The target is an SMI1/KNR4 family protein from Streptomyces: MSITQHLAVIERLCSEDFPAEPGRSDAGTAGPGWHMAELETSTDFWEDDGTRREEAEEQYEAERDALSERLAARWGAPDVFSLRSVLDRSTDGEDIPEPWGPLSSHVPDVHLWRADGHGRWVALGVSQWDKELPYQLVALITEIDPP

The starting design is an 80-residue minibinder: GEEERRELERLVRFVMYGLYSPSASMSEEEVREFVKKRFKKSPFVKYVDEIVDIIFEYKDPGQELKAFKAALKFVEKVLQ

Computed backbone of the complex, before any changes:
């Protein structure tokens, strides 16, 4: 999928109504007050010596950065918001609401905007559930404030 | 120990990926097979079914973090 196609997905989700219940969507998943898009997914890294994983990490971070520059032209410079501290708070017993709690379990940080004209947050990140599992380029569109 | 905890937590993350990531798109049975195959040589493979059972009770997207916490609580019990 091209950067133009990623932008189109994000823009569509900025205006698309949220479903009443959590579930799958065309772009990934969605629920009350949020859309989660899986824009791109790598191969896995089973039995990798670290080489393919490092190359994929660089590729996905570069793709995140390129998409971020395009969004920044519209919405200004993002906040770089750490989800590592959110995950720590959750494991210490704090109730972190969806969609932020689940996102924090596989995305270490996001580029974050308040999208103009829509009243929604847009968070762009690189996901990896575990070092042997695929990287994913993900976008969260939500009306729910970051914790 | 810390290495044992790390390995069990990885097992939990593999289950979470299989159930919650749309691109994985695995049924419960597929998750069990996927994780058992990956952890075939691990002494912790015996916990796969229980971890899947715990997480599966919370499989709805809105309960993902609750599922993760419940699985991590089980990990603490195993390590006592």
């Amino acid at each position: 999928m091209s950067i133009t196609q990623h932008l189109a997905v994000i823009e569509r989700l900025c205006s698309e109504d949220f479903p009443a219940e959590p579930g799958r969507s065309d772009a990934g998943t969605a629920g009350p007050g949020w859309h989660m898009a899986e824009l791109e997914t790598s191969t896995d890294f089973w039995e990798d010596d670290g080489t393919r994983r490092e190359e994929a990490e660089e590729q996905y971070e570069a793709e995140r950065d390129a998409l971020s520059e395009r969004l920044a032209a519209r919405w200004g410079a993002p906040d770089v918001f750490s989800l590592r501290s959110v995950l720590d708070r959750s494991t210490d017993g704090e109730d972190i609401p969806e969609p932020w709690g689940p996102l924090s379990s596989h995305v270490p940080d996001v580029h974050l905007w308040r999208a103009d004209g829509h009243g929604r947050w847009v968070a762009l990140g690189v996901s990896q559930w575990d070092k042997e599992l695929p990287y994913q380029l993900v976008a969260l569109i939500t009306e729910i404030d970051p914790p | 120990g810390e290495e044992e905890r790390r390995e069990l937590e990885r097992l939990v993350r593999f289950v979470m990926y299989g159930l919650y990531s749309p691109s994985a798109s695995m049924s419960e049975e597929e998750v069990r097979e996927f994780v058992k195959k990956r952890f075939k040589k691990s002494p912790f493979v015996k916990y796969v079914d229980e971890i899947v059972d715990i997480i599966f009770e919370y499989k709805d997207p809105g309960q993902e973090l609750k599922a993760f916490k419940a699985a991590l609580k089980f990990v603490e019990k195993v390590l006592q």

The binder's helix 1 lies against a target loop that mixes hydrophobic Trp129, Leu133 and Pro134 with acidic Asp130 and Glu132. The binder loop that follows reaches target Glu38 and Gln136, helix 2 meets target Trp46, and helix 4 rests on target Ser90, Gly101 and Pro102.

All structures and binding changes here are computed predictions, not laboratory measurements. Each trial alters the best design so far, called the parent sequence.

## Trial 1: K69R

K69R is predicted to leave affinity as it is. In helix 4, lysine touches target Ser90 and hydrogen-bonds to the Glu94 backbone, whereas arginine bonds to Ser90's side chain and backbone. This looks like an even exchange of polar contacts, and Lys69 stays.

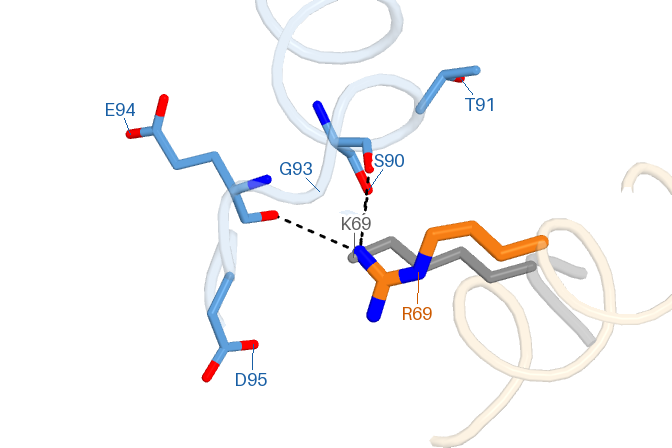
K69R, with the old side chain gray, the new one orange, and target residues including Ser90 and Glu94 blue. Each close-up shows one of several predicted models, with close polar atoms joined by dashes; the text counts only contacts that most of the models share.

## Trial 2: Y17M

Y17M is likely a setback. Both side chains reach from helix 1 to target Trp129, Leu133 and Pro134, but a flat, rigid ring may fit that surface better than a flexible chain. Tyr17 is retained.

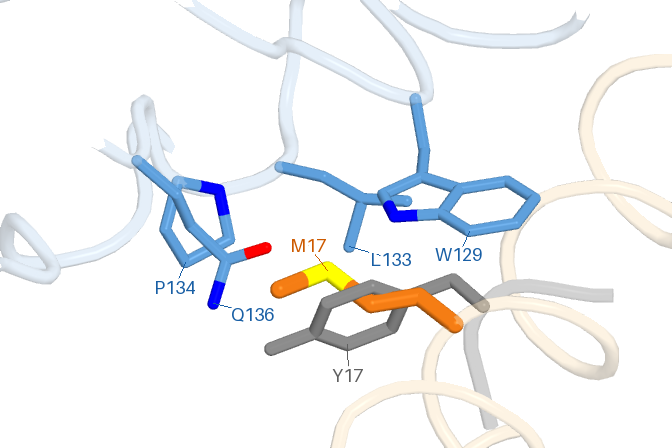
Y17M beside target Trp129, Leu133 and Pro134.

## Trial 3: Y17V and L65H

Y17V with L65H yields a binder expected to grip far less firmly than the parent sequence. It has no reliable predicted placement, so its contacts are unknown. Shrinking the binder's Tyr17 could hurt, as could replacing the leucine against target Gly101 with polar histidine. Neither replacement is kept.

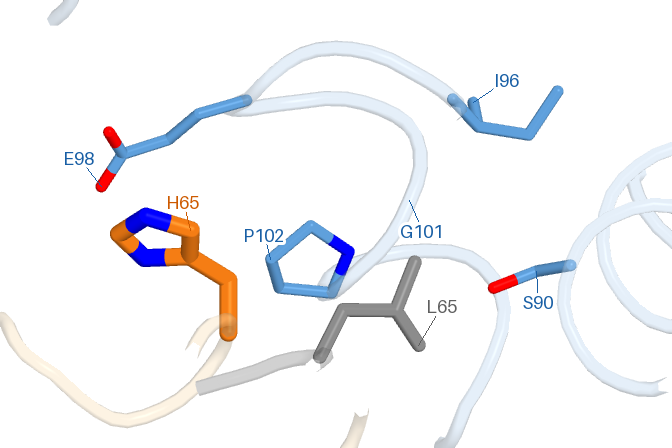
L65H near target Ile96, Gly101 and Pro102.

## Trial 4: R13N

R13N improves predicted affinity. In helix 1, asparagine preserves arginine's hydrogen bond to the target's Trp129 backbone but gives up its salt bridge to Asp130. Binder Tyr20 also comes against Trp129. A shorter polar side chain may let the helix settle more comfortably, and Asn13 joins the parent sequence.

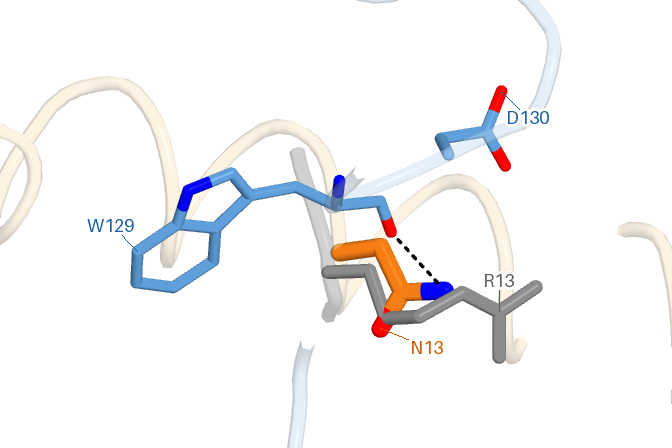
R13N beside target Trp129 and Asp130.

## Trial 5: G62L

G62L is likely a wash. This loop glycine only grazes target Pro22 and Glu98, while leucine rests against target Gly23. The added contact brings no evident benefit, so Gly62 stays.

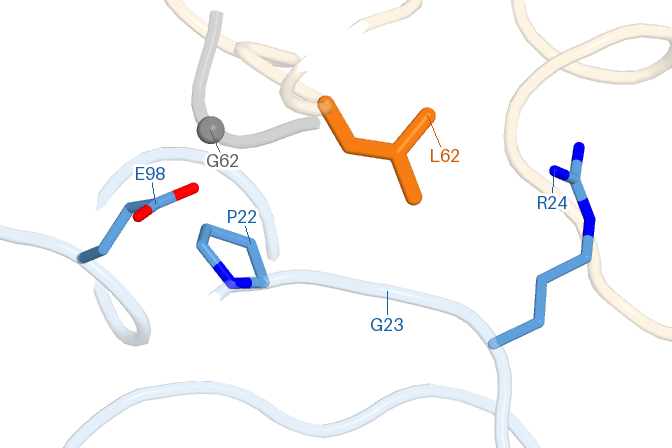
G62L near target Pro22, Gly23 and Glu98.

## Trial 6: M16W and K69D

M16W with K69D gives a much weaker modelled grip. Tryptophan, like the helix 1 methionine it replaces, touches target Trp129, but aspartate loses lysine's contacts with target Ser90. Extra bulk at 16 or a negative charge near target Glu94 could be responsible. The pair is dropped.

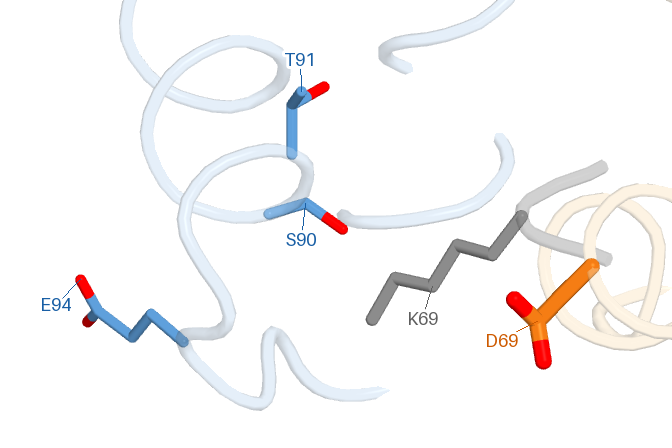
K69D near target Ser90, Thr91 and Glu94.

## Trial 7: F14I

F14I raises computed affinity. Isoleucine in helix 1 keeps phenylalanine's packing against target Trp46 and Leu133 but no longer touches Asp130. A compact aliphatic group may suit that hydrophobic patch better. The gain comes even though binder Arg38 loses its salt bridge to target Glu132 and binder Lys69 leaves target Ser90. Ile14 is carried forward.

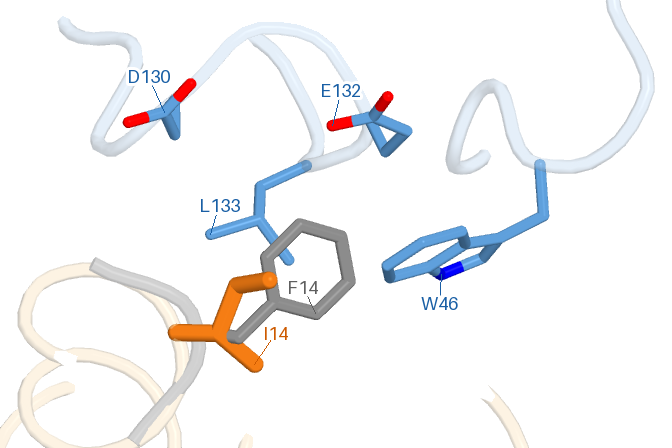
F14I among target Trp46, Asp130 and Leu133.

## Trial 8: M16A

M16A probably makes little difference. Alanine still touches target Trp129, suggesting that methionine's length is dispensable here. The parent sequence keeps Met16.

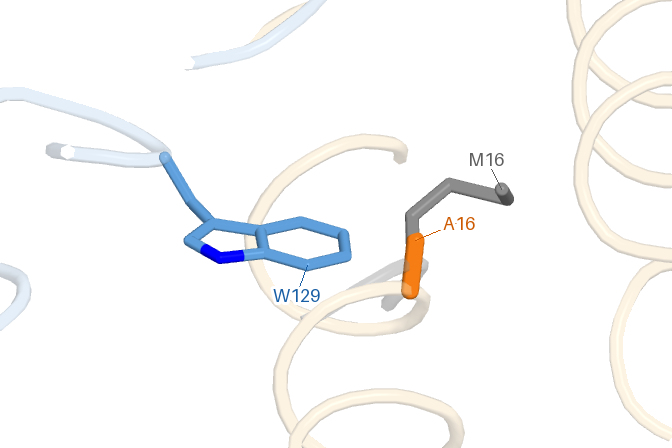
M16A beside target Trp129.

## Trial 9: S23A and E64Q

S23A with E64Q yields a binder predicted to hold on more firmly. In the binder loop, alanine loses serine's hydrogen bond to target Gln136, while its backbone still bonds to target Glu38. In helix 4, glutamine sits against target Pro102 as glutamate did. The contacts do not explain the gain, though removing a negative charge might help against an acidic target. Both replacements are kept, and neither can be credited alone.

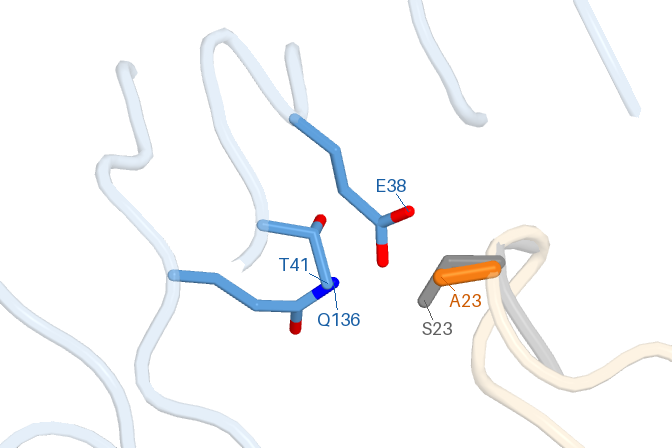
S23A near target Glu38, Thr41 and Gln136.

## Trial 10: M16V and L65I

M16V with L65I sharply weakens predicted affinity. Valine still meets target Trp129, and isoleucine adds target Pro102 to leucine's Gly101 contact, but binder Asn13 loses its bond to the Trp129 backbone. Both new residues branch at the beta carbon, which helices tend to accommodate poorly, so either could be at fault. Neither is kept.

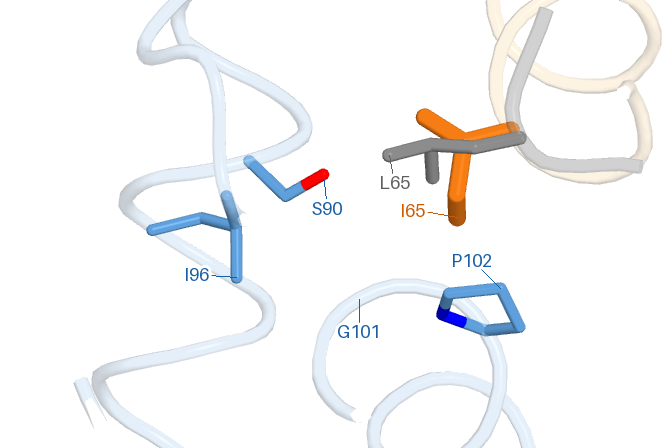
L65I near target Gly101 and Pro102.

## Trial 11: L19E

L19E is likely a large setback. This helix 1 leucine has no consistent target contact, and glutamate merely brushes target Arg24. Yet the binder shifts, and its Ile14 loses contact with target Trp46. Leu19 may support the binder's own fold, where a charge would be costly, and it stays.

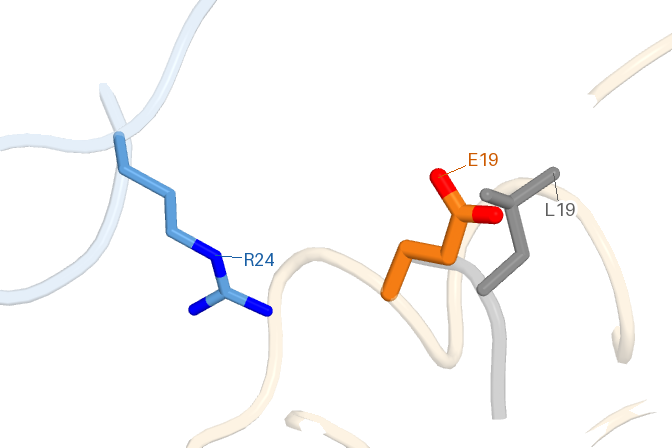
L19E near target Arg24.

## Trial 12: Q64I

Q64I produces a looser predicted grip. Isoleucine keeps the contact with target Pro102 and adds Trp129, but binder Ser21 leaves Trp129 and binder Ser25 loses its hydrogen bond to target Arg24. The new packing may come at the expense of that binder loop. Gln64 remains.

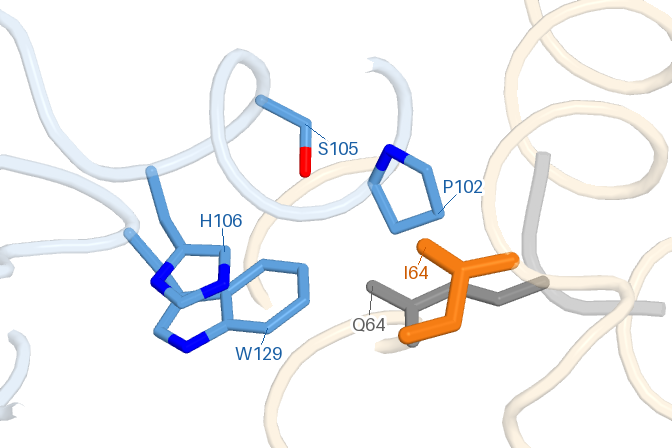
Q64I near target Pro102 and Trp129.

## Trial 13: R6Y, S25P, R38W and Q64M

Together, R6Y, S25P, R38W and Q64M greatly reduce expected affinity. In the parent sequence, these positions respectively graze target Lys131, bond to Arg24, and lie against Trp46 and Pro102. Proline cannot reproduce serine's side-chain hydrogen bond, but the variant cannot be placed with confidence, so the cause is unresolved. All four are discarded.

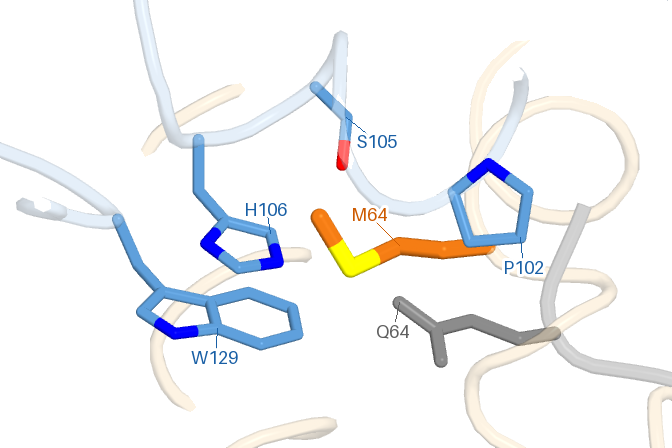
Q64M near target Pro102 and Trp129, with the variant overlaid on the parent's pose.

## Trial 14: M16V

M16V alone is likely a major step backward. Valine again touches target Trp129 while binder Asn13 loses its bond to that residue's backbone, so trial 10's decline need not involve L65I. Since both alanine and methionine are tolerated, branching close to the helix backbone is a likelier problem than size. Met16 stays.

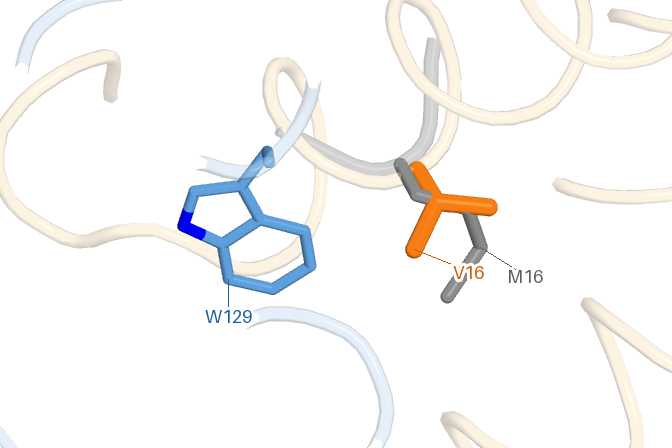
M16V beside target Trp129.

## Trial 15: I14N, S25Y, R38I and Q64I

Combining I14N, S25Y, R38I and Q64I yields a binder predicted to grip far less firmly. No dependable arrangement of the complex emerges. Polar asparagine seems a poor partner for target Trp46 and Leu133, and Q64I was already unfavorable alone. The replacements at 25 and 38 could also disturb contacts with target Arg24 and Trp46. The parent sequence stands.

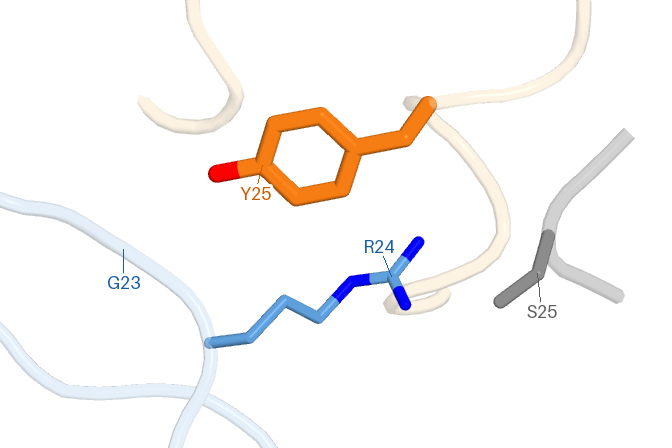
S25Y near target Gly23 and Arg24, with the variant overlaid on the parent's pose.

## Trial 16: E2D, E9M, M16Q and L65Q

E2D, E9M, M16Q and L65Q together improve modelled affinity. In helix 1, position 2 still has no steady contact, 9 still grazes target Asp130, and 16 still meets target Trp129.

The clearest change is at binder position 65. Leucine touches only target Gly101, whereas glutamine also packs against Ile96 and Pro102 and hydrogen-bonds to Ser90 and the Ile96 backbone. Its amide is a plausible, though unisolated, source of the gain. Binder Asn13 loses its bond to the target's Trp129 backbone here too, so that bond appears dispensable. All four replacements are carried forward.

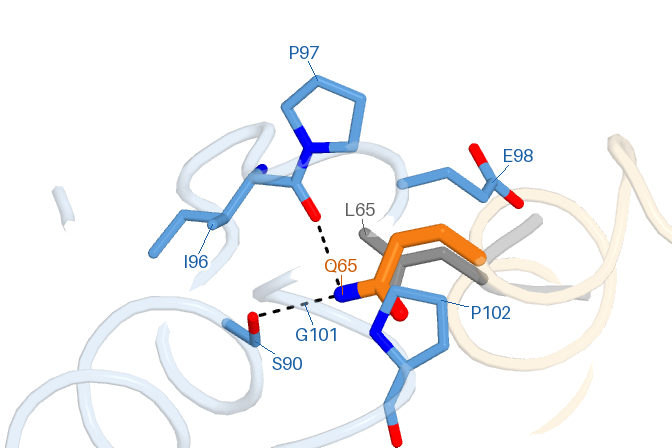
L65Q among target Ser90, Ile96, Gly101 and Pro102.

## Trial 17: Q16M

Q16M is likely a wash. Either residue lies against target Trp129, although binder Gln64 loses its own Trp129 contact when methionine returns. This reversal suggests that M16Q contributes little to the preceding gain. Gln16 stays.

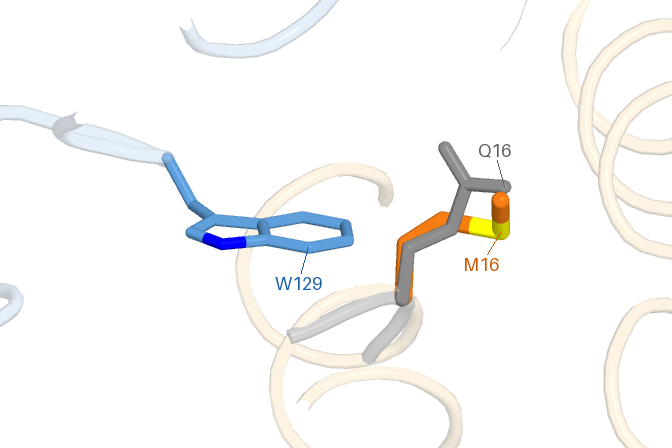
Q16M beside target Trp129.

## What this target wants

The best design comes from trial 16 and is predicted to bind far better than the start: GDEERRELMRLVNIVQYGLYSPAASMSEEEVREFVKKRFKKSPFVKYVDEIVDIIFEYKDPGQQQKAFKAALKFVEKVLQ

It carries E2D, E9M, R13N, F14I, M16Q, S23A, E64Q and L65Q.

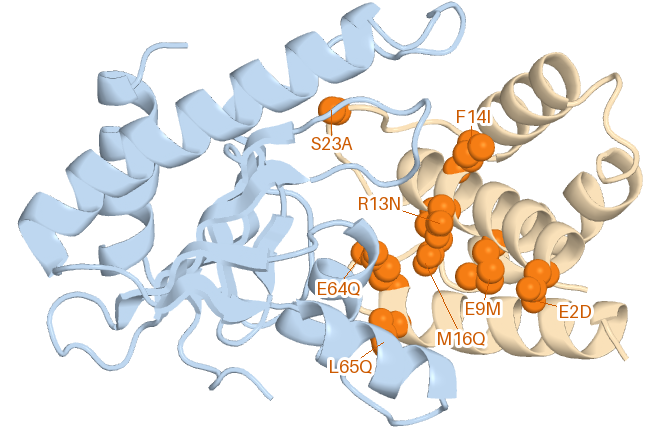
The final complex, with the target pale blue, the binder pale orange, and side chains that differ from the start as orange spheres.

On the binder's helix 1, the predictions favor aromatic Tyr17 against target Trp129, Leu133 and Pro134, compact hydrophobic Ile14 against target Trp46 and Leu133, and short polar Asn13 beside target Asp130. Position 16 accepts methionine, alanine or glutamine.

The following binder loop holds target Glu38 through Ser21 and the Ala23 backbone, while binder Phe34, Arg38 and Phe39 pack around target Trp46. On helix 4, the favored combination has neutral amides, with Gln64 against target Pro102 and Trp129, and Gln65 bonding to target Ser90 and the Ile96 backbone.

In the binder, the predictions argue against valine at 16, losing the ring at 17, a negative charge at 19 and isoleucine at 64. They favor replacements that suit the interface as a whole, since an added contact can bring nothing and a salt bridge can be worth giving up.